Minibinder mutations against UPF0102 protein COS81_04430

Target, the bacterial UPF0102 protein COS81_04430: MQEDIMNRKVLGALGEEKAKHYFQKKGYTVVSQNYQLHHGEIDLIVRAKKQLIFVEVKTRVSGQFGLPEESITYKKAKSLMRSVKYYLSRGNFEGFSWQIDLVAINLDEQGKAERFEHFENIIGA

Starting minibinder, 79 residues: MRRTVIWPLPLGGKYLEVVIEGDLDDPEAARQAARLEALLARLAAKPDISEADRQAVVRQAERIPFIDVVISVVDEPSV

The site centers on a target strand running from E114 to E120, beside a helix carrying K18, Y22 and K25. The binder's first strand pairs with it through backbone hydrogen bonds from binder R2, T4 and I6 to target E120, H118 and F116, respectively. Binder R2, R3 and E37 add salt bridges to target E120, E117 and R115, and the binder's tail reaches the helix.

All structures and outcomes here are computed predictions, not assay results. Each round mutates the parent, meaning the best design so far.

1. Flagging T4S/V5D/Y15H: predicted to be far looser than the parent. In the parent, binder T4 pairs with target H118, V5 rests against target R115 and E117, and Y15 grazes target K112. The variant cannot be placed reliably on the target. An aspartate at position 5 may be repelled by target E117, though its effect cannot be separated from the other two.

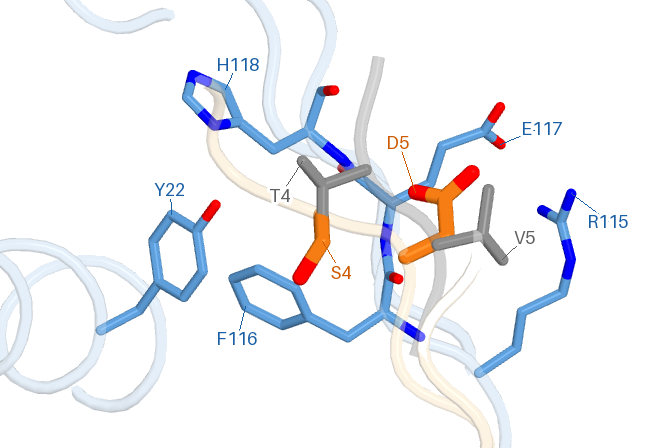
T4S and V5D overlaid on the parent's pose near target R115, E117 and H118, with old side chains gray, new ones orange and target residues blue. Here and below, any dashes link polar atoms that lie close in one sampled model; the text counts only contacts that most of the models share.

2. R2K/V5F/Y15D leaves the design a much weaker binder in the prediction. Binder R2 originally meets target E120 through both backbone and side chain, but the variant has no dependable bound arrangement. Lysine keeps the positive charge, so the likelier problems are a bulky phenylalanine where V5 fits against target R115 and E117, or aspartate, a poor strand former, in the binder's second strand.

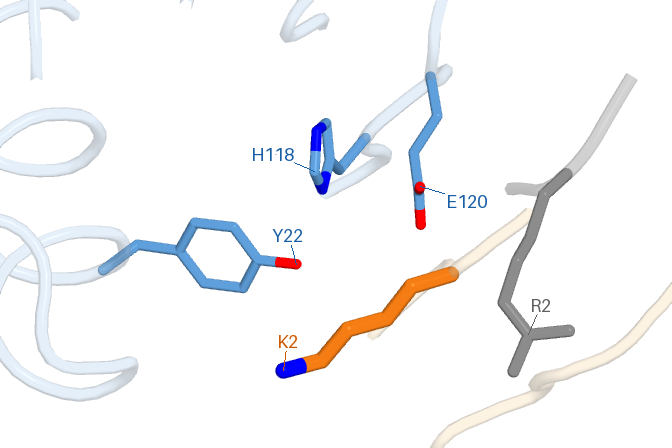
R2K overlaid on the parent's pose, with target Y22, H118 and E120.

3. When R2H/W7L/P8A is applied, predicted binding weakens sharply. The parent's R2 bridges to target E120, its W7 lies against target R115, and its P8 covers target A113 and E114. No convincing complex emerges for the variant. Histidine is mostly neutral, and leucine and alanine offer less surface, so both ends of the binder strand may lose their hold together.

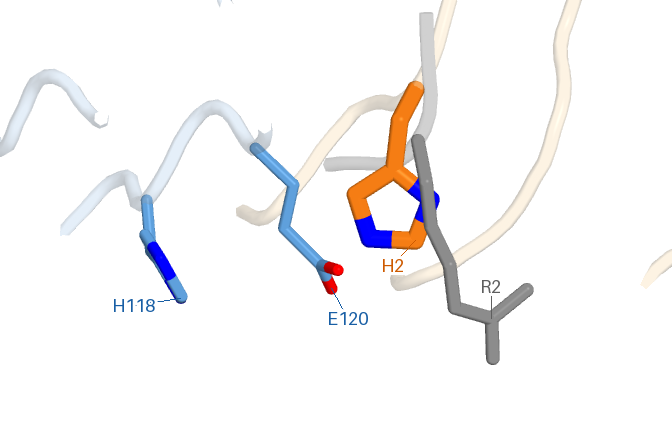
R2H overlaid on the parent's pose, with target H118 and E120.

4. As for R2N/R3N/V79L, the design is expected to bind far worse. Its position on the target becomes uncertain. Neutral asparagines cannot replace the salt bridges from binder R2 and R3 to target E120 and E117, and they have less reach for the packing R3 makes with target F119. That is a plausible cause, although enlarging binder V79 against target F116 may contribute.

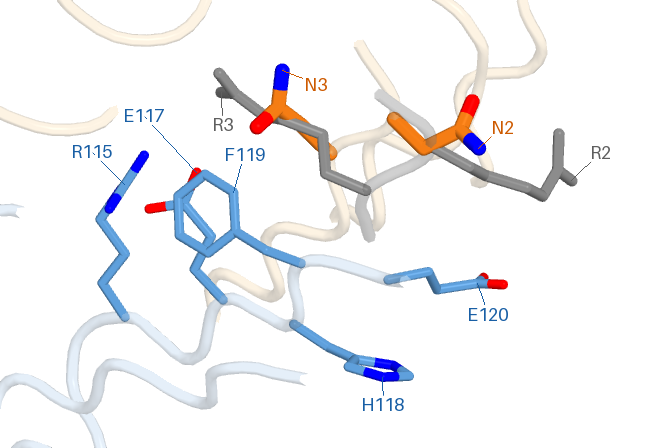
R2N and R3N overlaid on the parent's pose, with target R115, E117, F119 and E120.

5. According to the prediction, the R54H variant binds the target far worse than the parent. Position 54 sits in the binder's second helix, where neither arginine nor histidine makes lasting contact with the target. The only interface change is added packing of binder R3 against target E117, so the contacts do not explain the drop.

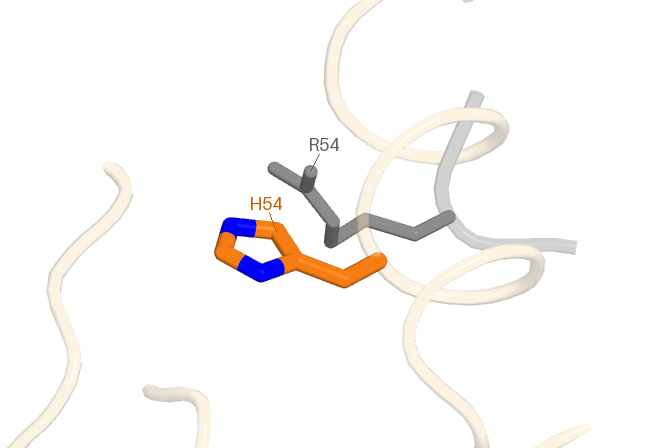
R54H, with no target residue near enough to draw.

6. What is modeled here is V70T, and it appears to enhance binding. Threonine keeps valine's branched shape and adds a hydroxyl in the binder's third strand, but neither residue engages the target. Elsewhere, binder R2 loses its salt bridge to target E120. This does not account for the gain, though it suggests that bridge is dispensable. V70T is carried forward.

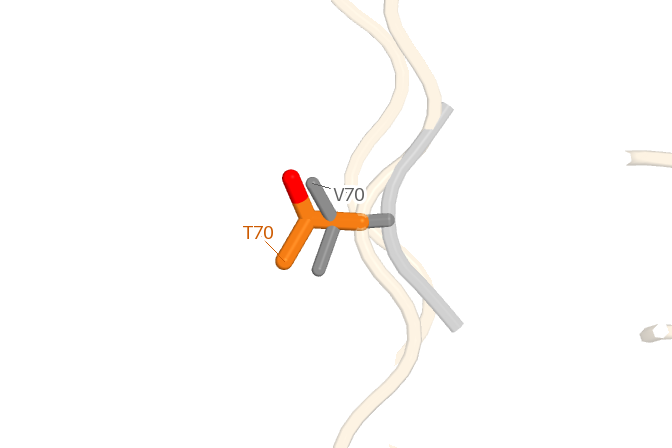
V70T, with no target residue within drawing range.

7. Flagging M1Q/I6P/V79I: computed to be much looser than the parent. Binder M1 normally lies against target F119 and I122, and V79 against target F116. Binder I6 nestles against target Y22 and F116 and pairs with the F116 backbone. The variant finds no trustworthy placement. Proline has no backbone NH to donate and fits strands poorly, making I6P the leading suspect, though it is not tested alone.

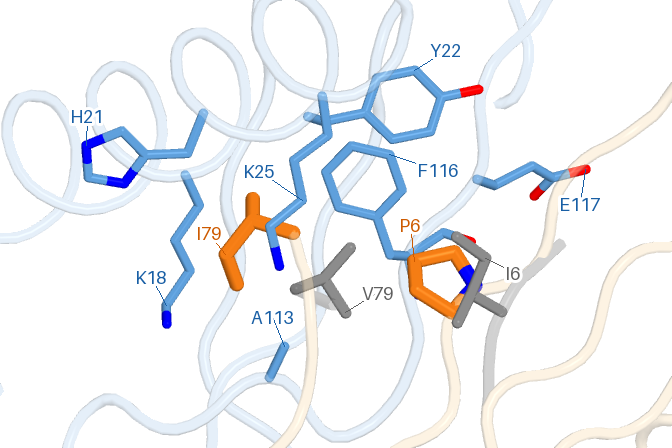
I6P and V79I overlaid on the parent's pose, with target K18, Y22, K25 and F116.

8. M1Y/V5N/W7R leaves the design a far weaker binder as modeled. In the parent, binder M1 covers target F119 and I122, while V5 and W7 both touch target R115. The variant's contacts cannot be read with confidence. Arginine at position 7 would bring a like charge toward target R115, and asparagine at 5 is less suited to a strand than valine. Either could hurt, as could the stiffer ring at position 1.

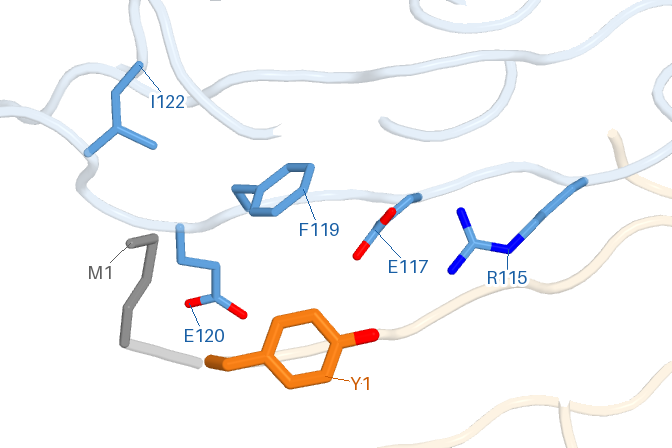
M1Y overlaid on the parent's pose, with target F119, E120 and I122.

9. When E21K/R54H/V74P is applied, binding is expected to strengthen. Binder E21, in the second strand, has no stable target contact, and its replacement lysine comes near target K26, normally an unfavorable pairing. Binder positions 54 and 74 stay off the interface, so the contacts offer no explanation. All three mutations join the parent, including R54H, whose poor showing in round 5 suggests that its effect depends on the surrounding sequence.

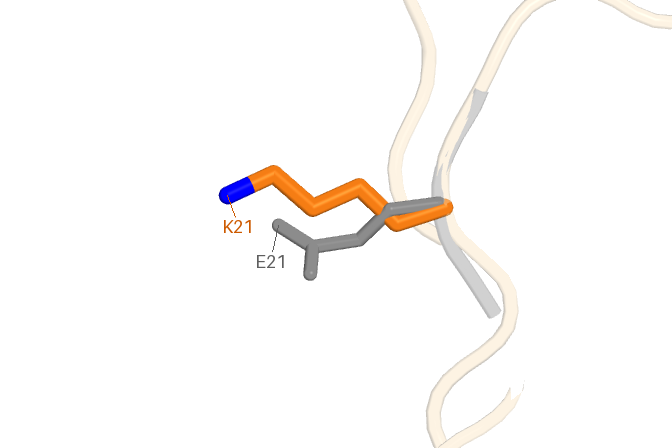
E21K, with no target residue close enough to appear.

10. As for W7M/E37A/P77R, the design ends up with much worse predicted binding. The parent holds target R115 through both the ring of binder W7 and a salt bridge from binder E37, while P77 just brushes target K25. The variant has no well-defined docking position. Removing ring and acid together probably leaves target R115 poorly accommodated, and the new arginine may also be repelled by target K25.

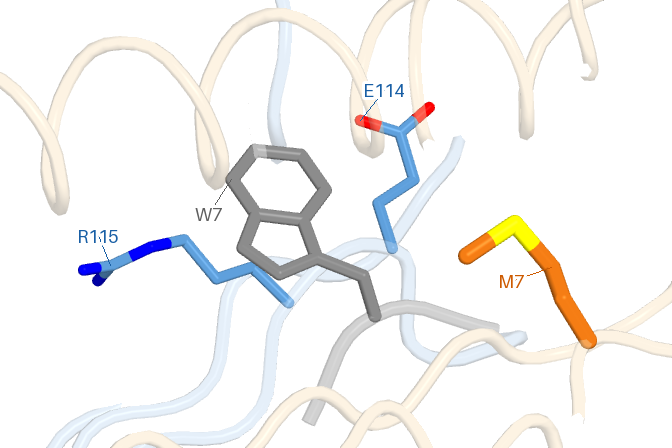
W7M overlaid on the parent's pose, with target E114 and R115.

11. According to the prediction, the A30V/D48T/I64S variant binds better than the parent. Position 30 is in the binder's first helix and the other two are in loops, none in sustained contact with the target before or after. Binder L24 now settles against target F119, while binder E37 loses its salt bridge to target R115. A small rearrangement favoring nonpolar packing could explain the gain, but no single mutation can be credited. All three are kept.

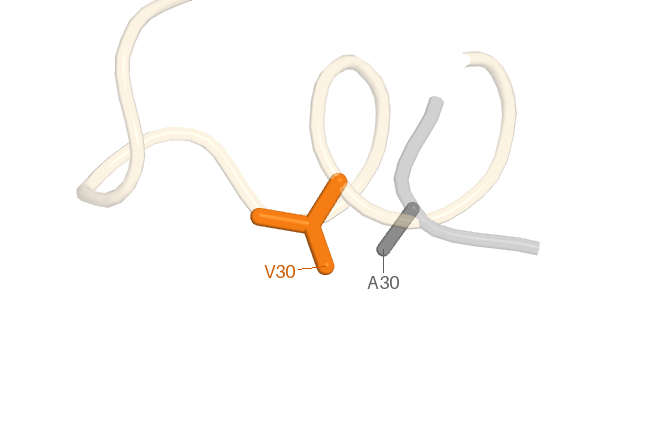
A30V, with no target residue near enough to show.

12. The mutation modeled here is E37S, and it appears to impair binding. Binder E37 only skims target R115 in this parent, and the shorter, neutral serine makes no persistent contact. The glutamate may still supply useful attraction without a salt bridge, or it may support the first helix better than serine does.

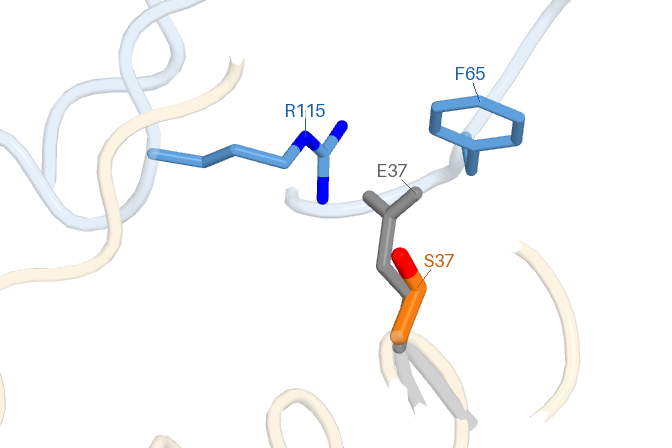
E37S, with target F65 and R115.

13. Flagging R3Y: predicted to be far looser than the parent. Binder R3 forms a salt bridge with target E117 and lies along target F119, despite the like charge of target R115 nearby. With tyrosine there is no reliable bound model. This single mutation shows that the position matters, and suggests that an aromatic ring cannot stand in for arginine's charge and flexible reach.

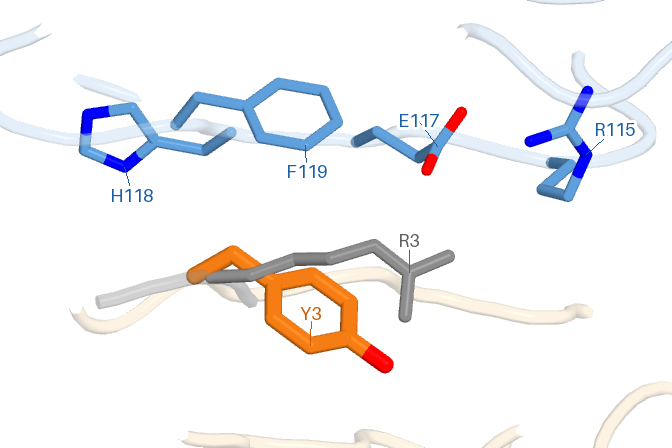
R3Y overlaid on the parent's pose, with target R115, E117, H118 and F119.

14. R3H/Y15D/L24M leaves the design a much weaker binder in the computation. Binder H3 and M24 both keep the packing against target F119, but the salt bridge to target E117 becomes a hydrogen bond. Binder D15 gains a salt bridge to target K112, which Y15 only grazes. Binder E37 regains its bridge to target R115, while S78 loses its hydrogen bond to target K25. The added bridges do not rescue the design, and the loss of R3 is a likely contributor, consistent with round 13.

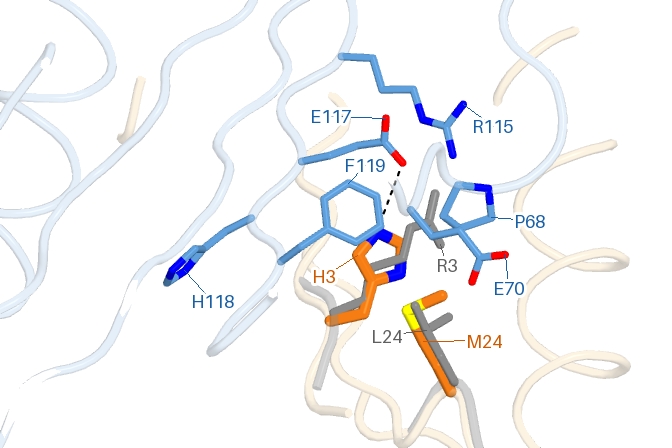
R3H and L24M, with target P68, E70, R115, E117 and F119.

15. When R2K is applied, predicted binding stays about the same. Binder K2 keeps both the backbone pairing and the packing that R2 has with target E120, so either long, basic side chain seems adequate. This points toward V5F or Y15D as the trouble in round 2, although the parent differs. The parent keeps R2.

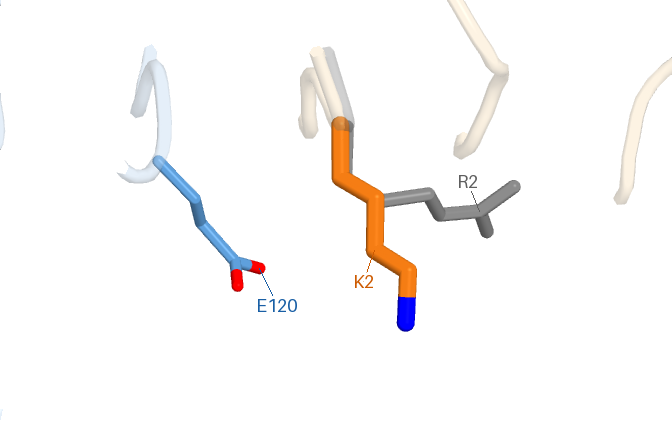
R2K, with target E120.

16. As for R3I/E37D/P77N, the design is predicted to bind far worse. No credible placement is found. Binder E37 and P77 have only glancing contacts with target R115 and K25 in the parent, whereas R3 engages target E117 and F119 directly. Isoleucine cannot form the salt bridge, a likely cost shared by every replacement of R3, though the other two mutations may add to it.

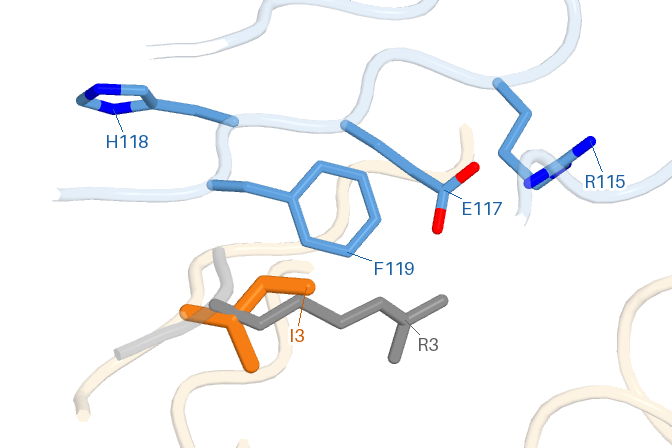
R3I overlaid on the parent's pose, with target R115, E117, H118 and F119.

The best design comes from round 11 and carries E21K/A30V/D48T/R54H/I64S/V70T/V74P. It is predicted to bind far better than the start, with a confidently modeled interface.

Final sequence: MRRTVIWPLPLGGKYLEVVIKGDLDDPEAVRQAARLEALLARLAAKPTISEADHQAVVRQAERSPFIDVTISVPDEPSV

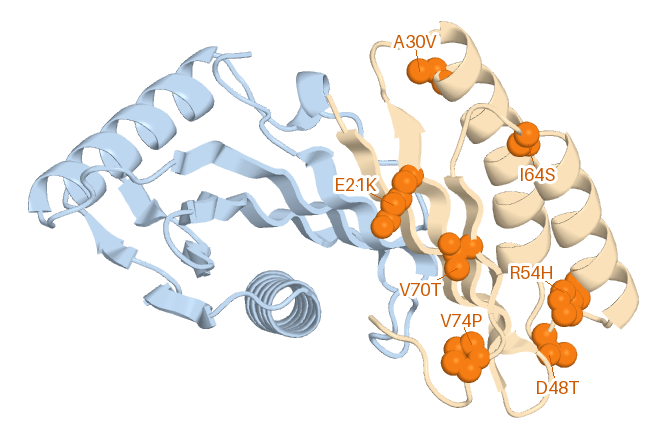
The whole final complex, with the target pale blue, the binder pale orange and side chains that differ from the start as orange spheres.

Against this target, the predictions favor an intact binder strand whose positions 2, 4 and 6 pair with the backbone of target E120, H118 and F116. The clearest side-chain preference is arginine at binder position 3, reaching target E117 and F119. Position 2 accepts arginine or lysine, and position 37 does better with glutamate than serine near target R115.

The favored design also keeps nonpolar packing: binder M1 and L24 on target F119, V5 on target R115 and E117, I6 on target Y22 and F116, W7 on target F65 and R115, P8 on target E114, and V79 on target F116. These positions are mutated only in combinations, so their individual needs are less certain. The predictions argue against replacing R3 and, more tentatively, against proline at 6, polar or bulky residues at 5, losing the ring at 7, and aspartate at 15. The gains all come from positions outside the starting interface, although round 5 shows that such mutations can also be costly.